The target was the ATP-dependent Clp protease adapter protein ClpS from Leptolyngbyaceae.

Target sequence: MPTSVGTIEKTITSTVREIAPRYRVLLHNDDFNGMEYVVECLVQTVPALTVPQAIDIMMQAHNSGTGLVIICELEHAEFYCESLCSKGLTSTIEPDD

Starting minibinder sequence: NEEIREVFEQLRRVIRRFSTSEEEFEEALKAIERMYENMMEEIEREAGGEGSEEERERKEEELREEFREFLEEMEEYKEELRRRQ

Structure prediction before any mutation:
């Protein structure tokens, strides 16, 4: 007796997503860079971000000390983090557990 | 407080430079409203500690006044955006 094909496909897809490592790219507050520059760097570095999202991230960093830039695969996270740091910002990555 | 005023001055420049459509403007305002609410909550949380109640009330009034002035200026900018459309 065949089981539902849709159920098996959903299970496989969900499992693959959970084992694929994802990373959080974080932006940390600093007193060195002005808000305009931070927003500029975000929109130039991370194409997926809209202007309102970049402003929100900048303000998260300003108010809470840390803003979440994006969650993505390691290679992209390393690229974004290195690019933001090269522009003078403080950025790190960590696993998205 | 000079720090609160400086934050809103920077936010004005950010909005004018980067939020060039009504849609971007409205979304950016939502983010700034969330910031305002978080700052008010933080001030209230500090008052629960050892801080002076007079200092808390002064900070709240300054933040409220600066935000009100910011919103008035943003209404002017919103009209400018409409004229461009």
């Amino acid at each position: 007796m065949p089981t539902s094909v849709g159920t098996i496909e959903k299970t496989i897809t969900s499992t693959v997503r959970e084992i694929a490592p994802r990373y959080r790219v974080l932006l940390h507050n600093d007193d060195f860079n002005g808000m305009e520059y931070v927003v500029e760097c975000l929109v130039q570095t991370v194409p997926a971000l809209t202007v309102p999202q970049a402003i929100d991230i900048m303000m998260q960093a300003h108010n809470s000390g840390t803003g979440l830039v994006i969650i993505c695969e390691l290679e992209h996270a390393e690229f974004y983090c290195e690019s933001l740091c090269s522009k003078g910002l403080t950025s790190t990555i960590e696993p998205d557990d | 407080n000079e720090e609160i005023r400086e934050v809103f001055e920077q936010l004005r420049r950010v909005i004018r430079r980067f939020s060039t459509s009504e849609e971007e403007f409205e979304e950016a305002l939502k983010a700034i409203e969330r910031m305002y609410e978080n700052m008010m909550e933080e001030i209230e949380r500090e008052a629960g500690g050892e801080g002076s109640e007079e200092e808390r009330e002064r900070k709240e009034e300054e933040l409220r006044e600066e935000f009100r002035e910011f919103l008035e200026e943003m209404e002017e900018y919103k009209e400018e955006l409409r004229r461009r459309q």

All structures and binding outcomes described here are computed predictions, and none was measured.

The first candidate introduced Q10W and E24I into the starting design, which served as the incumbent. Binder Gln10, in helix 1, had packed on target Met35 and hydrogen-bonded to its backbone, while Glu24, in helix 2, had rested on target Pro52. Predicted binding showed a loss relative to the incumbent. The variant could not be placed reliably, and the effects of the two changes could not be separated.

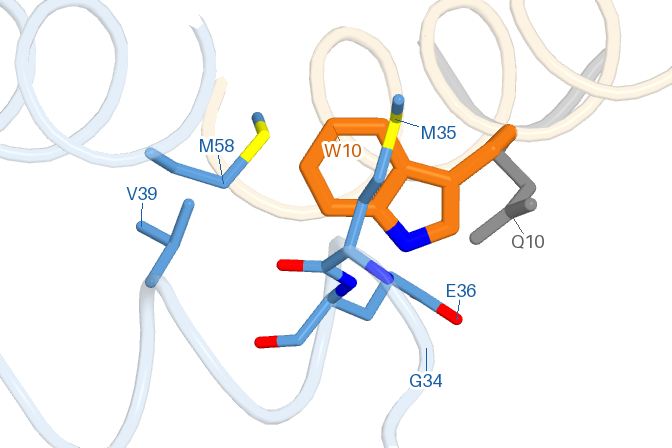
Q10W laid onto the earlier design's pose near target Met35 and Glu36, with the old side chain gray, the new one orange and target residues blue. Here and below, any dashes link polar atoms that lie close in one sampled model; a bond that most other predictions lack is treated as absent in the text.

The second candidate carried Q10W alone, again replacing the amide that bonded to the backbone of target Met35. The modelled complex was less stable, and its arrangement was uncertain. Tryptophan probably could not reproduce the hydrogen bond or fit in the space that glutamine occupied.

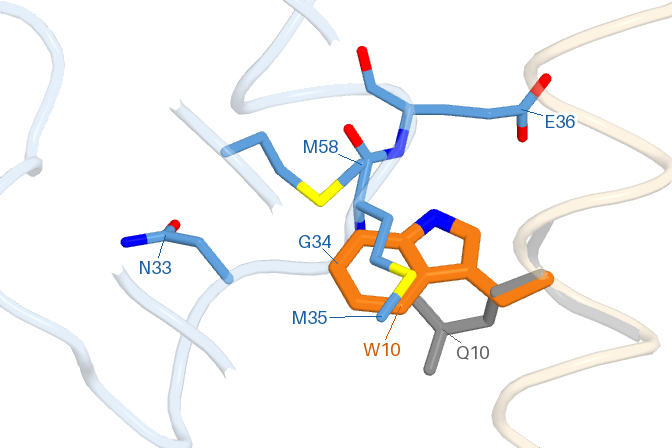
Q10W superimposed on the earlier design's pose beside target Gly34, Met35 and Glu36.

The next candidate paired F18N with A31L. Binder Phe18, in helix 1, had lain against target Glu36, Val39, Glu40 and Val51, and Ala31, in helix 2, against target Asp56. Predicted affinity fell, and no dependable binding geometry emerged. Asparagine may have left a nonpolar patch uncovered, or leucine may have crowded the aspartate.

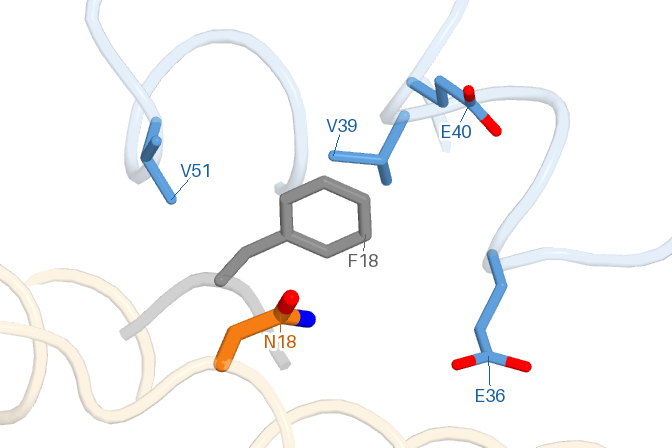
F18N laid onto the earlier design's pose among target Glu36, Val39, Glu40 and Val51.

S19Y and R34H were then combined. Binder Ser19, in a loop, had only grazed target Val51 and Ile55, whereas Arg34, in helix 2, had formed a salt bridge with target Asp56. The computed result was weaker binding than the incumbent's, with no well-defined complex. Histidine is short and mostly neutral, so a lost salt bridge was a plausible cause, as was the bulk of tyrosine.

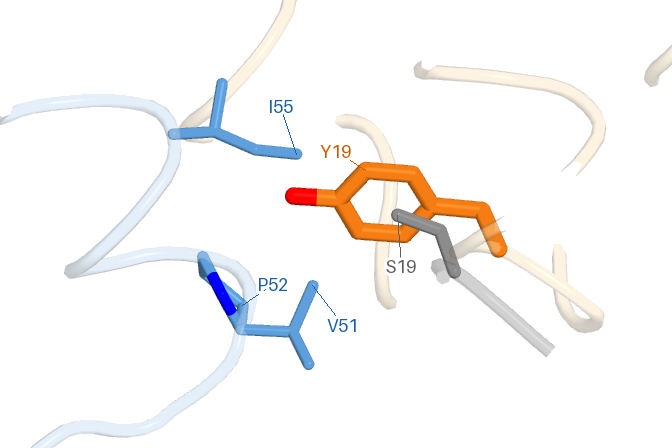
S19Y near target Val51, Pro52 and Ile55.

R13K and R17I altered neighboring turns of helix 1, where binder Arg13 had packed on target Glu36 and Arg17 had made a salt bridge with target Glu40. With both changes, the complex was expected to be less stable, and its geometry was unresolved. Lysine retains a positive charge, which made the uncharged isoleucine facing an acidic surface the likelier liability.

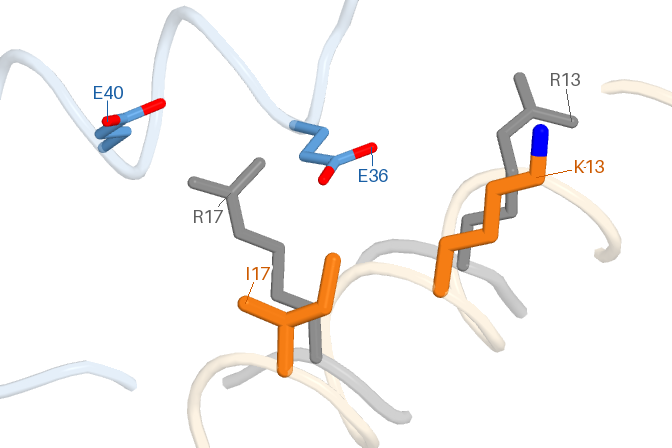
R17I and R13K opposite target Glu36 and Glu40.

Another candidate joined V14A to R17V. Binder Val14, in helix 1, had touched target Met35, Glu36 and Ile55, and Arg17 had paired with Glu40. Modelled affinity dropped, again without a trustworthy placement. The pair removed both nonpolar bulk and a complementary charge, and either could have been responsible.

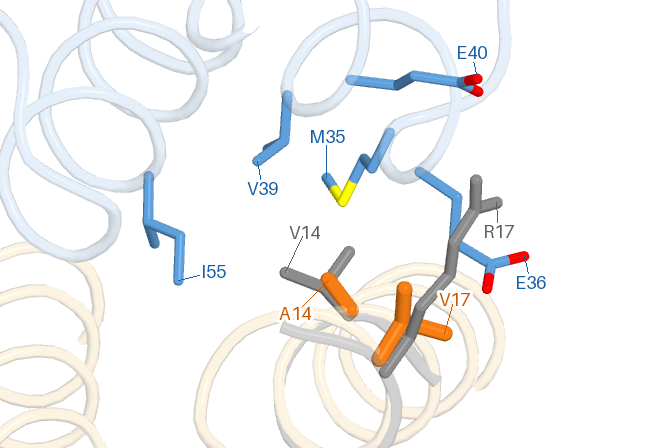
V14A and R17V superimposed on the earlier design's pose by target Met35, Glu36, Val39, Glu40 and Ile55.

V14I was examined together with M39Q. Binder Val14 had sat against target Met35, Glu36 and Ile55, while binder Met39, in helix 2, had scarcely reached target Asn63. Predicted binding showed a gain, and this candidate became the incumbent. Ile14 kept the valine's contacts and added target Val39, whereas Gln39 remained marginal. Binder Val7 now met target Met35, although Leu11 lost its packing on target Met35 and Met59, and Phe18 drew away from Glu36. The extra carbon of isoleucine may have filled the nonpolar patch better, but it was not tested alone.

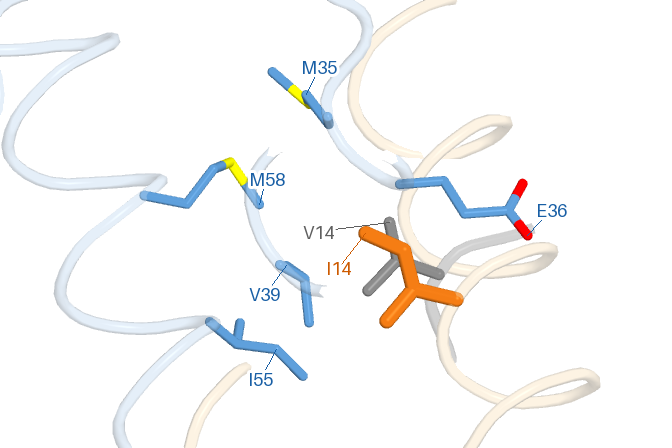
V14I among target Met35, Glu36, Val39, Ile55 and Met58.

R13H replaced a binder arginine that, in the new incumbent, only brushed target Glu36. The complex was predicted to be far less stable and had no reliable orientation. So faint a contact did not explain so large a loss, although a positive charge near the target's glutamates may have mattered even without close pairing.

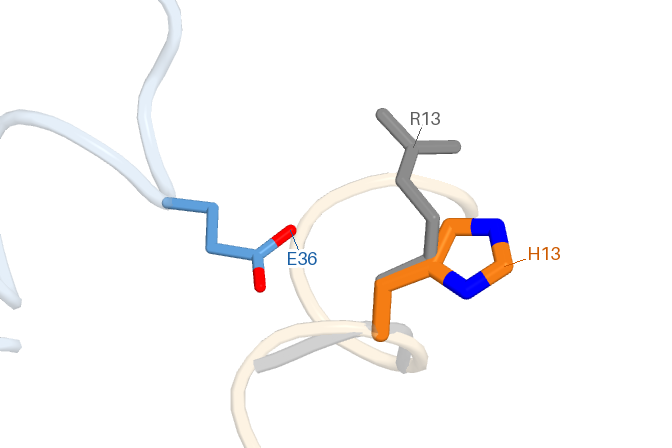
R13H beside target Glu36.

V7Y and R17S followed. Binder Val7, in helix 1, had packed on target Met35, and Arg17 by now formed salt bridges with both Glu36 and Glu40. Computed affinity fell sharply, and the binder's position was indeterminate. Serine could not replace those salt bridges, though an ill-fitting tyrosine ring may also have contributed.

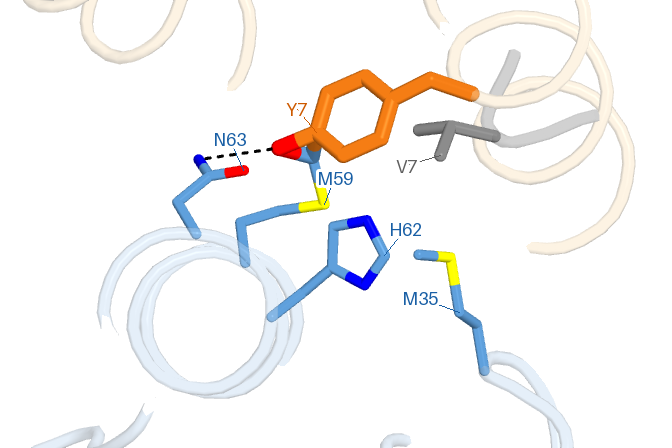
V7Y near target Met35, Met59, His62 and Asn63.

A28S added a hydroxyl to a helix 2 residue of the binder that had lain just within reach of target Pro52 and Ile55. The predicted result was a large gain in binding, and the candidate replaced the incumbent. Ser28 touched those residues and target Val51 only lightly. The benefit belonged to this single change, but its contacts did not account for it.

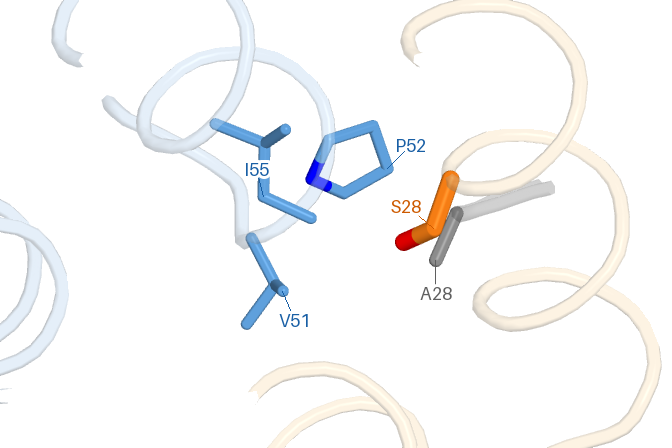
A28S next to target Val51, Pro52 and Ile55.

R13Q was paired with F18W. In this incumbent, binder Arg13 formed a salt bridge with target Glu36, and Phe18 covered target Val39, Glu40 and Val51. The modelled complex was much less stable and could not be assigned a clear structure. Removal of the charge, an oversized indole ring or both may have been at fault.

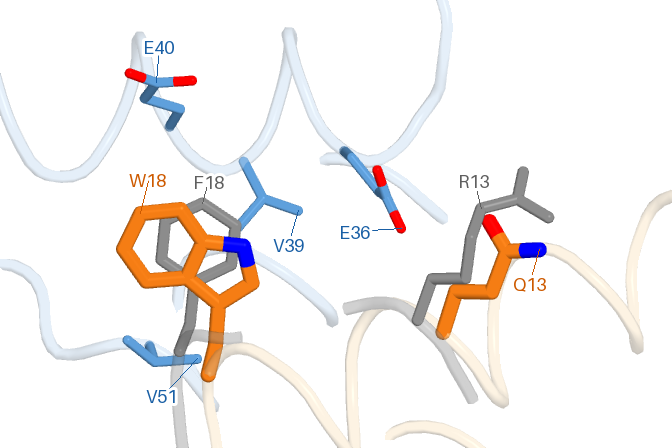
F18W and R13Q facing target Glu36, Val39, Glu40 and Val51.

R13N and F18L replaced the same binder residues, with their salt bridge to Glu36 and packing around Val39. Expected affinity declined. Leu18 retained the phenylalanine's partners, but Asn13 hardly reached Glu36. Binder Glu24 gained a hydrogen bond to the backbone of target Val51, and Ala31 packed on target Ile55. These gains apparently did not offset the missing charge or the smaller side chain at position 18.

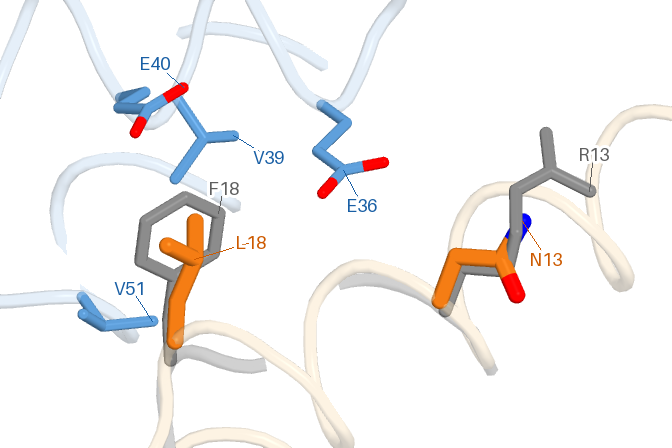
F18L and R13N facing target Glu36, Val39, Glu40 and Val51.

The next candidate combined M35G and E62A. The binder's own Met35, in helix 2, had packed on target Met59, while Glu62, in helix 3, had made no persistent contact. Predicted binding improved on the incumbent's, and both changes were carried forward. The backbone of Gly35 hydrogen-bonded to target Asn63, binder Leu11 regained target Met59, and Ala31 packed on Ile55. Ala62 stayed clear of the target. Removing the methionine side chain may have let helix 2 settle closer, although a contribution from E62A was not excluded.

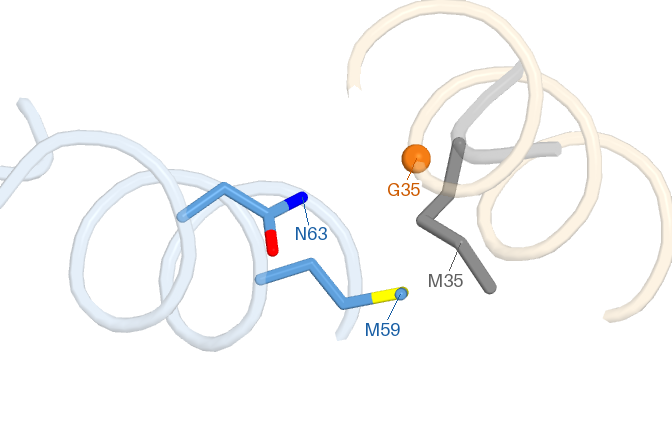
M35G near target Met59 and Asn63.

E27Q neutralized a helix 2 glutamate of the binder that had rested on target Pro52. The complex was computed to be about as stable as before, and the incumbent was retained. Gln27 made the same contact, suggesting that it depended on side-chain shape more than on charge.

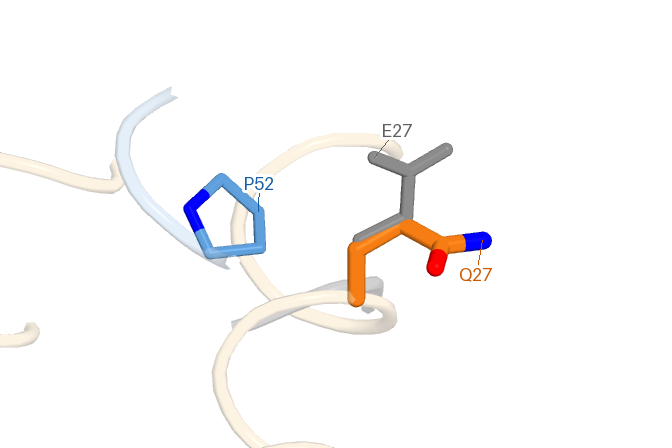
E27Q against target Pro52.

V7M, S19V and N38T were introduced together. Binder Val7 had packed on target Met35, Ser19 had skimmed target Val51, and Asn38, in helix 2, had lacked a steady partner. Predicted affinity rose, making this candidate the incumbent. Met7 kept the contact with target Met35, and Val19 remained peripheral. Thr38 packed on target Asn63, to which binder Gln39 now hydrogen-bonded, while Leu11 lost target Met59 and Glu24 lost its packing on Val51. Fuller engagement of Asn63 was a plausible explanation, but no change could be credited individually.

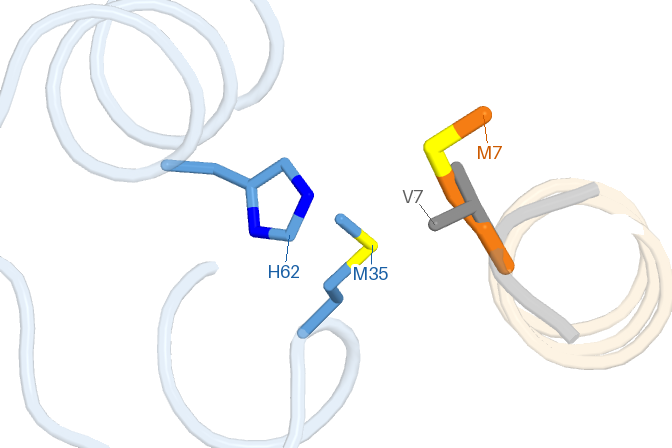
V7M beside target Met35 and His62.

R13K by itself exchanged the binder arginine paired with target Glu36 for another basic residue. Modelled binding was roughly level with the incumbent's, and the change was not kept. Lys13 barely reached Glu36, while binder Gln10 gained a hydrogen bond to that residue's backbone. Given the losses in candidates bearing histidine, glutamine or asparagine here, positive charge appeared to matter more than the exact salt bridge.

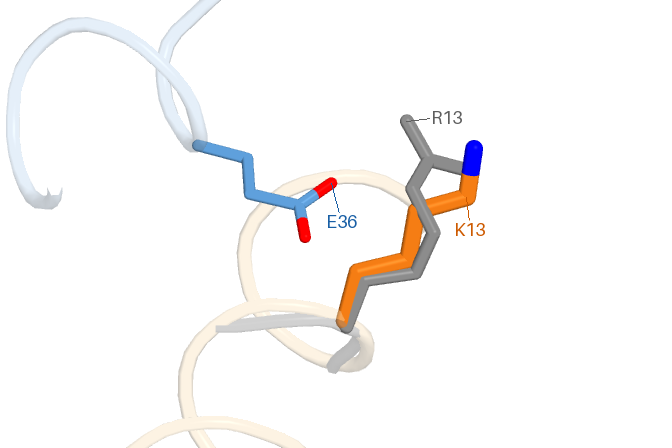
R13K beside target Glu36.

The best design overall carried V7M, V14I, S19V, A28S, M35G, N38T, M39Q and E62A. It was predicted to bind far better than the starting design, with a confidently modelled interface.

Final sequence: NEEIREMFEQLRRIIRRFVTSEEEFEESLKAIERGYETQMEEIEREAGGEGSEEERERKEEALREEFREFLEEMEEYKEELRRRQ

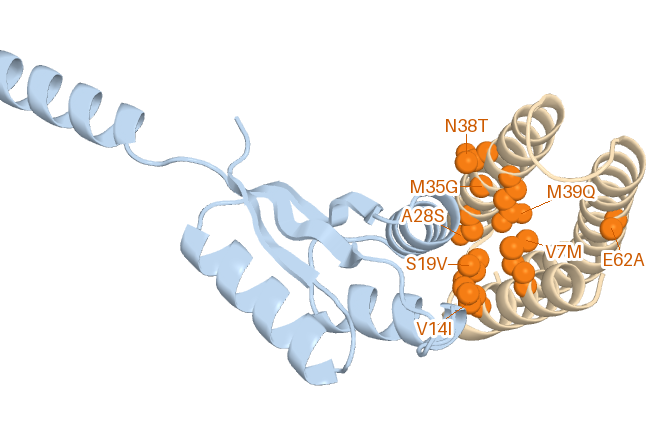
The final complex, with the target pale blue, the binder pale orange and side chains that differ from the start as orange spheres.

The predictions favored a binder that covered the target's nonpolar patch and met its acidic residues with positive charge. On helix 1, this meant Ile14 against target Met35, Val39 and Ile55, Phe18 against Val39 and Val51, and Met7 and the hydrogen-bonding Gln10 at target Met35. Facing Glu36 and Glu40, it meant arginine at position 17 and arginine or lysine at 13. On helix 2, the favored design placed Glu24 and Glu27 on target Pro52, with glutamine equally acceptable at 27, and paired Arg34 with Asp56. It kept small residues at 28, 31 and 35, with serine strongly preferred to alanine at 28, and engaged target Asn63 through Gly35, Thr38 and Gln39. The predictions disfavored tryptophan at 10 and histidine at 13. On evidence from combined changes only, they also argued against removing the charge at 17 or 34, shrinking residue 14, enlarging residue 31, replacing Phe18, or placing tyrosine at 7 or 19.